The target is human SET domain-containing protein 9 (SETD9).

Target sequence: MPGRLLRGLWQRWRRYKYRFVPWIALNLSHNPRTLRYVPEESKDKVISDEDVLGTLLKVFQALFLNDFNKQSEILSMLPESVKSKYQDLLAVEHQGVKLLENRHQQQSTFKPEEILYKTLGFSVAQATSSLISAGKGVFVTKGLVPKGAVVSMYPGTVYQKYEPIFFQSIGNPFIFRCLDGVLIDGNDKGISKVVYRSCNGRDRLGPLKMSDSTWLTSEIHNPLAVGQYVNNCSNDRAANVCYQEFDVPAVFPIELKQYLPNIAYSYDKQSPLRCVVLVALRDINQGEELFSNYYTIVS

Starting minibinder sequence: KVRITIEGSGVDLKAMLKIRQIIDRAIQIAKSLGGEVAIESRLSGKTFTVKITVEGLSEEDAERFAEQIRKIAEQLGVKVEVTIE

In silico complex, binder last:
């Protein structure tokens, strides 16, 4: 089996180098924003991978704890090494009736955007863009975003450079191309939505989801997962964020994977999961719209 | 459980557009019936295979769905294999 798989991968590489021919021919002729890609000049990272990971873990941990009463069911299915991290909170939840009475149960769960604000000091959301023809955009709704902060994540299904992206690529302006040819399909509609949900269902461990599918809905659980709606800069709108690639490390906490807005198309997990974050190039004030320094191929 | 299988050439752009229409219609019809849709595609050489799986349909709805898809595929001149499990 291993020798057959290695031979199959080599043959897939030779065949897959043309996987984009129909996509290029159809998308470049029909949609001026069919491909987002990172210019070679953008390969330098603004912040370290460790800083990206630390920020994501901080936010995801806060989101997890905010909804802990629902998470206890998930924790019951996990190894003891994971459950031990929450042992004190599980004990408090078990005793919760008496504690809740003493506190009058005034600690309600907060909305995800409020958790983001409490954790990072700012919040973002999608809304109608300040650009007339752009449709949706992403805005700083509360607080101040400091330079170098992780502001958002680009959601979607992740395709390795040798994997097919055929029908979901046709007329799709939300395909993000990484420097190494990895693609992220951030379209929240149509075939792209179904593909993401199919991959999410494939990877699920009972009630535990291995990725966030709520970015596809009106009730987003990860408030960072709006990056597909960040518009390009223009002569009138200087860029204030850049895209930065990040590979999820193997040690990523399994109980927090439910907040990752990305999922691999292939079940064959030979490569780490690619994520893309948006990082602030300067301080960004409340009410400002985010604009990326991203080159869109126009046909 | 309804399974739709479609095969074709990855370099035949007109065929790909017709197959795209079948996929879009399958998603639309399956959602209107309350079904859960999964889609997988594979490439081997220049040949691709698309599998569409719809779960959560009654036996009557599954038969209706399968017949609608066969009709759409016939109208577009695309060969499909539709099975109910």
């Amino acid at each position: 089996m291993p020798g057959r798989l290695l031979r199959g991968l080599w043959q897939r590489w030779r065949r897959y180098k043309y996987r984009f021919v129909p996509w290029i021919a159809l998308n470049l002729s029909h949609n001026p924003r069919t491909l987002r890609y990172v210019p070679e000049e953008s390969k330098d990272k603004v912040i370290s991978d460790e800083d990206v990971l630390g920020t994501l873990l901080k936010v995801f941990q806060a989101l997890f704890l905010n909804d802990f009463n629902k998470q206890s069911e998930i924790l019951s299915m996990l190894p003891e090494s994971v459950k031990s991290k929450y042992q004190d909170l599980l004990a408090v939840e078990h005793q919760g009736v008496k504690l809740l009475e003493n506190r009058h149960q005034q600690q309600s769960t907060f909305k995800p955007e409020e958790i983001l604000y409490k954790t990072l000091g700012f919040s973002v959301a999608q809304a109608t863009s300040s650009l007339i023809s752009a449709g949706k955009g992403v805005f700083v709704t509360k607080g101040l975003v400091p330079k170098g902060a992780v502001v958002s994540m680009y959601p979607g299904t992740v395709y390795q450079k040798y994997e097919p992206i055929f029908f979901q690529s046709i007329g799709n302006p939300f395909i993000f191309r990484c420097l190494d040819g990895v693609l992220i399909d951030g379209n929240d509609k149509g075939i792209s939505k179904v593909v993401y949900r199919s991959c999410n269902g494939r990877d699920r461990l009972g009630p535990l989801k291995m990725s966030d599918s709520t970015w596809l809905t009106s009730e987003i659980h990860n408030p960072l997962a709006v990056g597909q709606y960040v518009n390009n800069c223009s002569n009138d709108r200087a860029a204030n964020v850049c895209y930065q690639e990040f590979d999820v490390p193997a040690v990523f906490p399994i109980e927090l994977k439910q907040y990752l807005p990305n999922i691999a198309y292939s079940y064959d997990k030979q490569s780490p999961l690619r994520c893309v974050v948006l990082v602030a190039l300067r301080d960004i004030n409340q009410g400002e719209e985010l604009f990326s320094n991203y080159y869109t191929i126009v046909s | 459980k309804v399974r739709i299988t479609i095969e074709g050439s990855g370099v035949d752009l007109k065929a790909m557009l017709k197959i795209r229409q079948i996929i879009d219609r399958a998603i639309q019809i399956a959602k209107s019936l309350g079904g859960e849709v999964a889609i997988e595609s594979r490439l081997s050489g220049k040949t691709f295979t698309v599998k569409i799986t719809v779960e959560g349909l009654s036996e009557e709805d599954a038969e209706r769905f399968a017949e609608q898809i066969r009709k759409i595929a016939e109208q577009l001149g695309v060969k499909v294999e539709v099975t109910i499990e």

All structures and binding outcomes here are computed predictions, and none has been checked by experiment.

## Design 1: I23V and S44Q

What happens when the binder takes I23V in helix 1 and S44Q in strand 2?

Prediction: The design underperforms the starting sequence in silico. Binder I23 rests against target F167 and I191, while binder S44 has no stable contact. The mutant cannot be placed reliably. Reduced hydrophobic packing is a plausible cause, though neither mutation is tested alone.

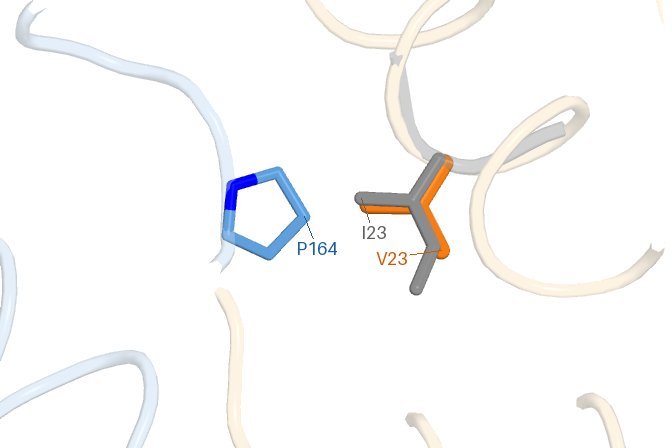
I23V near target P164, with the old binder overlaid on the new pose, the old side chain gray, the new one orange and the target's residues blue. Only one of the repeated predictions is pictured each time, with dashes for its possible hydrogen bonds; only those that persist from model to model count as bonds in the text.

## Design 2: A38H

Does A38H, in strand 2, make a difference?

Prediction: It performs on a par with the parent sequence, which is retained. Histidine, like alanine, only grazes target V194 and S198, and contacts elsewhere are both gained and lost.

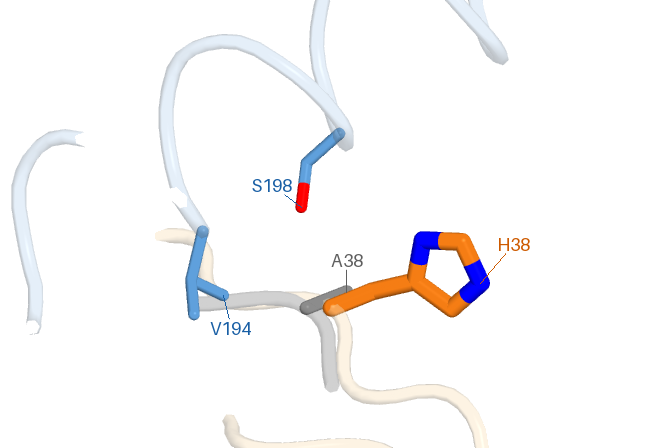
A38H beside target V194 and S198.

## Design 3: A38E and G45E

How does the binder fare with A38E in strand 2 and G45E in a loop?

Prediction: By the model, it is less likely to bind, and both mutations are dropped. Neither original residue contributes much contact, yet the mutant has no dependable pose. Added negative charge or lost glycine flexibility could matter, but the contacts do not settle it.

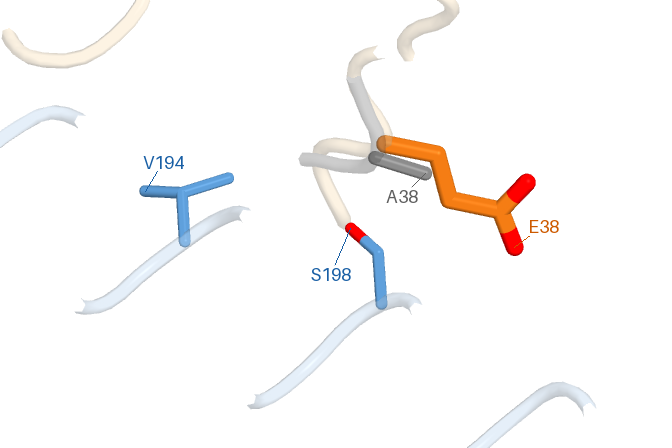
A38E with target V194 and S198.

## Design 4: A38Y and L43Y

What follows from placing two tyrosines in strand 2, A38Y and L43Y?

Prediction: This design outperforms the parent sequence in silico and replaces it. Binder Y38 lies against target S198, which alanine hardly reaches, and binder Y43 keeps leucine's contacts with target P164 and F166. Elsewhere, binder E36 gains a salt bridge to target R197, while binder L13 leaves target P22. The rings probably cover more surface, but the credit belongs to the pair.

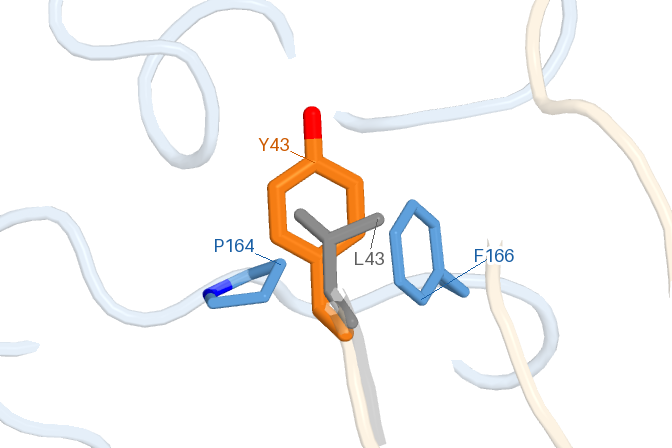
L43Y at target P164 and F166, with the old binder overlaid on the new pose.

## Design 5: Y38A and Y43T

What if the same positions take smaller residues, through Y38A and Y43T?

Prediction: Binding becomes far less likely by the model, so the tyrosines stay. Without the rings that meet target S198, P164 and F166, no convincing pose emerges. The starting binder docks with alanine at 38, hinting that threonine is too small or polar for position 43, although its effect is not isolated.

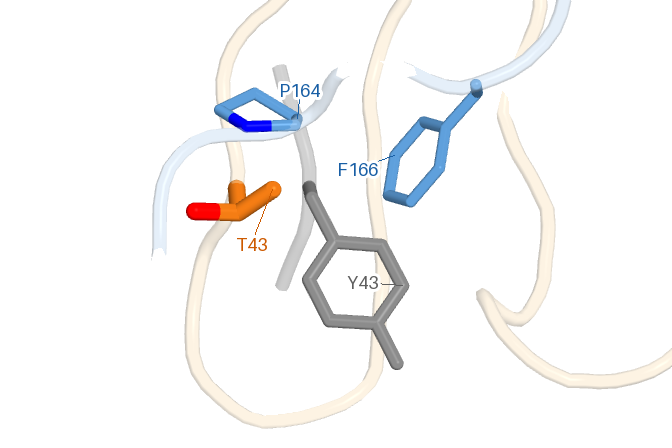
Y43T beside target P164 and F166.

## Design 6: I39S

How does I39S, in strand 2, compare with the parent sequence?

Prediction: It underperforms by a wide margin in silico and is set aside. Binder I39 touches target V194 and forms a backbone hydrogen bond to target S198. Serine has the same backbone groups, yet the binder's placement becomes uncertain, suggesting that the hydrophobic side chain anchors the strand.

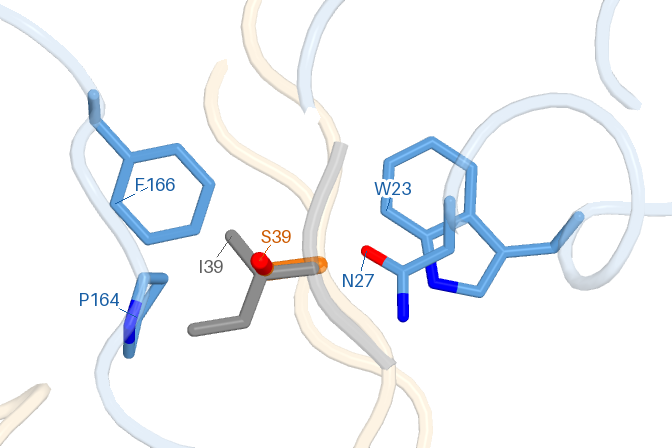
I39S with target W23, N27, P164 and F166, the old binder overlaid on the new pose.

## Design 7: I27A and Y38A

What is the effect of combining I27A in helix 1 with Y38A in strand 2?

Prediction: The model finds this design much less likely to bind, and the parent sequence stands. Binder I27 sits against target I191 and V194, and binder Y38 against target S198. The double mutant has no trustworthy pose, presumably because too much packing is removed. Each mutation's share is unknown.

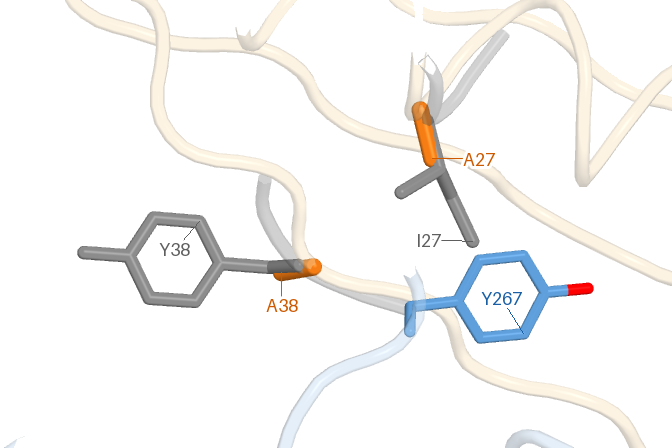
I27A and Y38A with target Y267, the old binder overlaid on the new pose.

## Design 8: K31E

What does reversing a charge in helix 1 with K31E do?

Prediction: The design strongly outperforms in silico and becomes the parent sequence. Binder K31 has no lasting contact just before this mutation, and in the starting complex it lies near the positively charged target K193 and R197. Binder E31 forms a salt bridge to R197, which binder E36 gives up. Charge complementarity with this patch is the likely benefit.

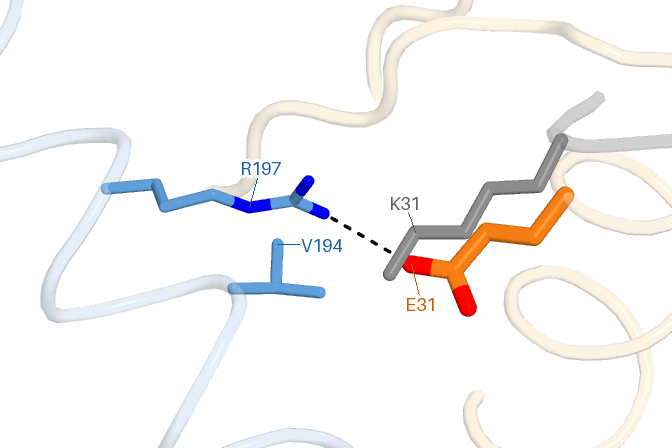
K31E alongside target V194 and R197.

## Design 9: M16F

How does an aromatic ring in helix 1, from M16F, affect the outcome?

Prediction: Modelled binding is about as likely as before, and methionine stays. Binder M16 meets target F166 and F167, whereas phenylalanine meets target P22, L26 and F167. Meanwhile, binder Y43 loses target P164 and binder F48 loses target F167, so gains and losses may cancel.

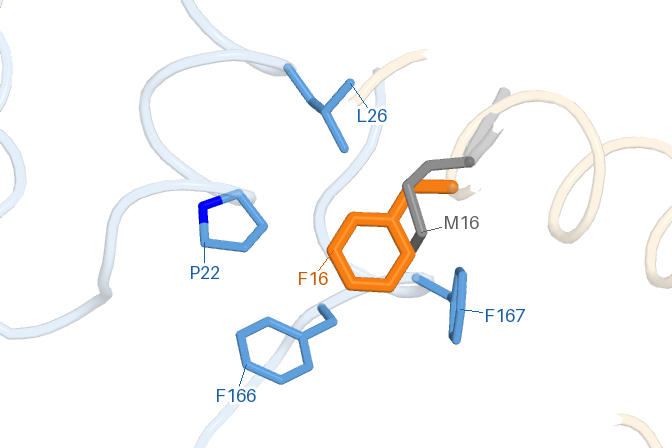
M16F among target P22, L26, F166 and F167.

## Design 10: L13Y

What comes of L13Y, a turn earlier in helix 1?

Prediction: The result is essentially level in silico, so the mutation is not kept. Tyrosine retains leucine's contact with target A25 and adds target L26, and nearby binder residues gain packing too. However, the salt bridge from binder E31 to target R197 disappears, perhaps offsetting those gains.

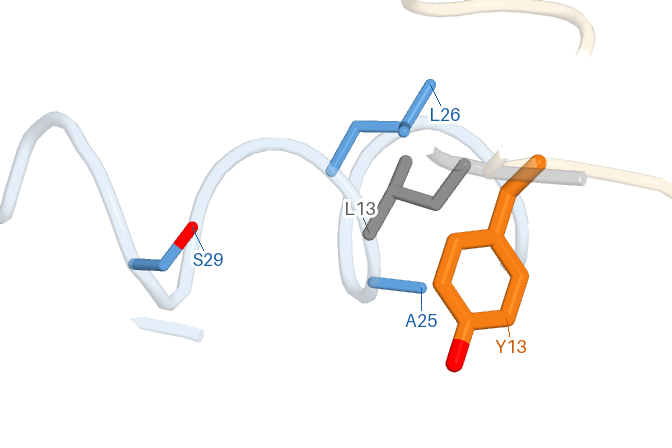
L13Y near target A25, L26 and S29.

## Design 11: S41I

What happens when S41I makes a polar position in strand 2 hydrophobic?

Prediction: By the model, the design is more likely to bind, and S41I joins the parent sequence. Isoleucine preserves serine's backbone hydrogen bond to target Y265 and adds contact with target F167. Binder L17 also reaches target L26. Burying more of the nonpolar F167 ring plausibly explains the gain.

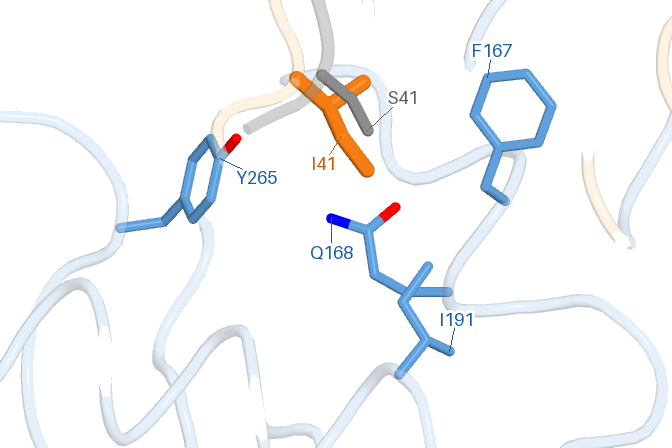
S41I with target F167, Q168, I191 and Y265.

## Design 12: I27V

Does removing one carbon from helix 1, through I27V, matter?

Prediction: It does: the design underperforms in silico, and isoleucine is retained. Valine still touches target V194 but trades target I191 for G190. Binder L17, E31 and Y38 also lose their respective contacts with target I170, R197 and S198. The longer side chain may help seat the whole binder.

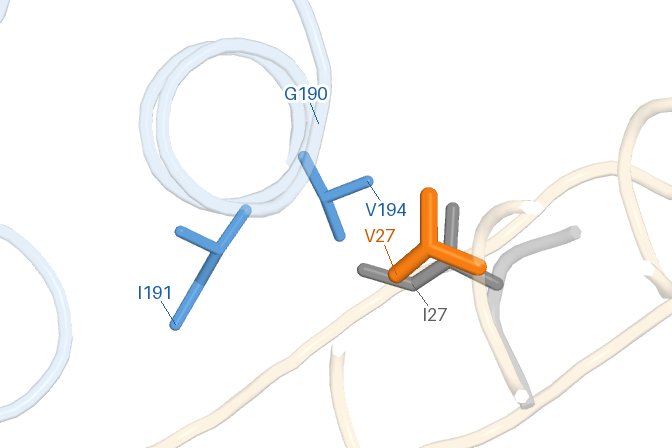
I27V beside target G190, I191 and V194.

## Design 13: Y38H and I41F

How do Y38H and I41F perform together in strand 2?

Prediction: The pair slightly underperforms the parent sequence in silico and is not carried forward. Binder H38 only brushes target V194 and S198, giving up tyrosine's firmer contact with S198. Binder F41 keeps target F167 and Y265 and adds Q168 and I191, but losses elsewhere include binder E31's salt bridge and binder I39's contact with I191. The small decline cannot be assigned to either mutation.

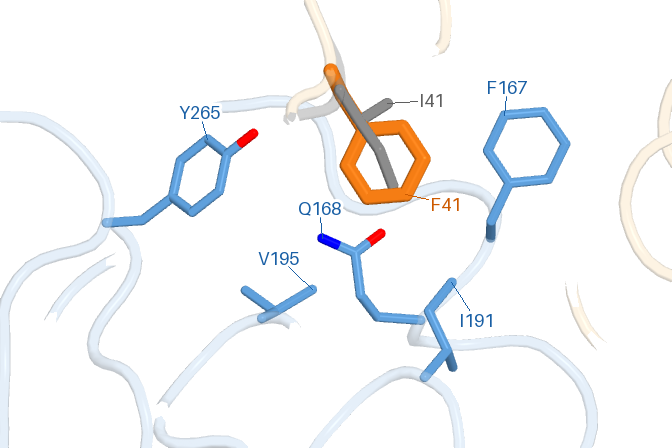
I41F among target F167, Q168, I191, V195 and Y265.

## Design 14: Y43W

What does a larger ring in strand 2, from Y43W, bring?

Prediction: The model sees little difference, leaving the parent sequence in place. Tryptophan covers target P164 and F166 as tyrosine does, but lacks its hydrogen bond to the F166 backbone. Packing therefore seems more important here than that bond.

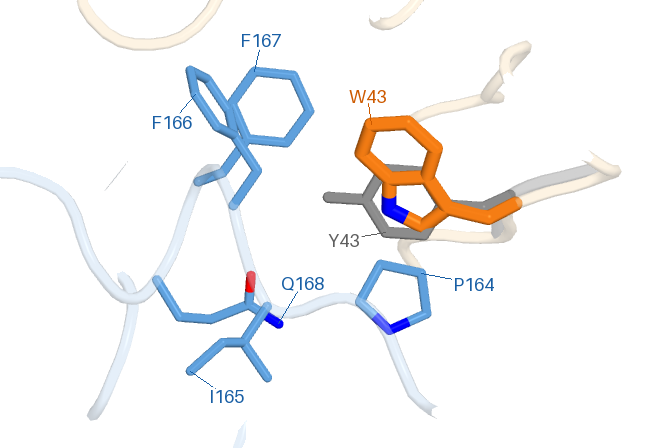
Y43W next to target P164, I165, F166, F167 and Q168.

## The resulting binder

The best is design 11, which carries K31E, A38Y, S41I and L43Y. It far outperforms the starting sequence in silico, and its interface is predicted with confidence.

Final sequence: KVRITIEGSGVDLKAMLKIRQIIDRAIQIAESLGGEVYIEIRYSGKTFTVKITVEGLSEEDAERFAEQIRKIAEQLGVKVEVTIE

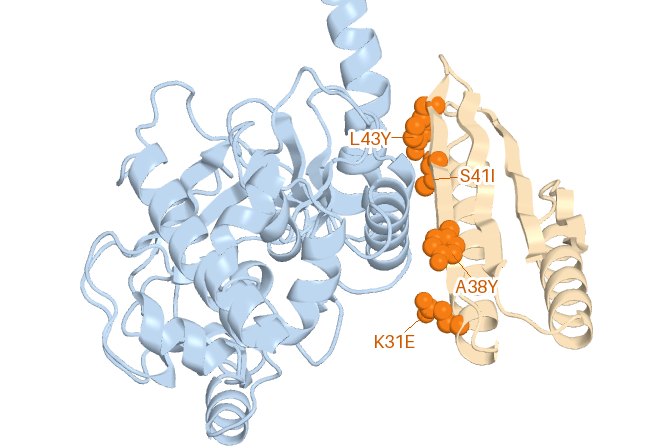
The final complex, with the target pale blue, the binder pale orange and side chains that differ from the start as orange spheres.

## What SETD9 wants from a binder

The predictions favor a helix and strand that together cover target F166, F167, I191 and V194 with hydrophobic side chains. Isoleucine suits binder positions 27, 39 and 41, and probably 23. Binder positions 39 and 41 also make backbone hydrogen bonds to target S198 and Y265, while binder R20, never varied, bonds to the backbone of target F167 and I170.

They also favor glutamate at binder position 31, facing target R197, and tyrosines at 38 and 43 as a pair. Larger aromatics at binder positions 13, 16 and 43 are tolerated without clear gain. The model argues against lysine at 31, a shorter side chain at 27, serine at 39, small residues at both 38 and 43, and paired glutamates at 38 and 45.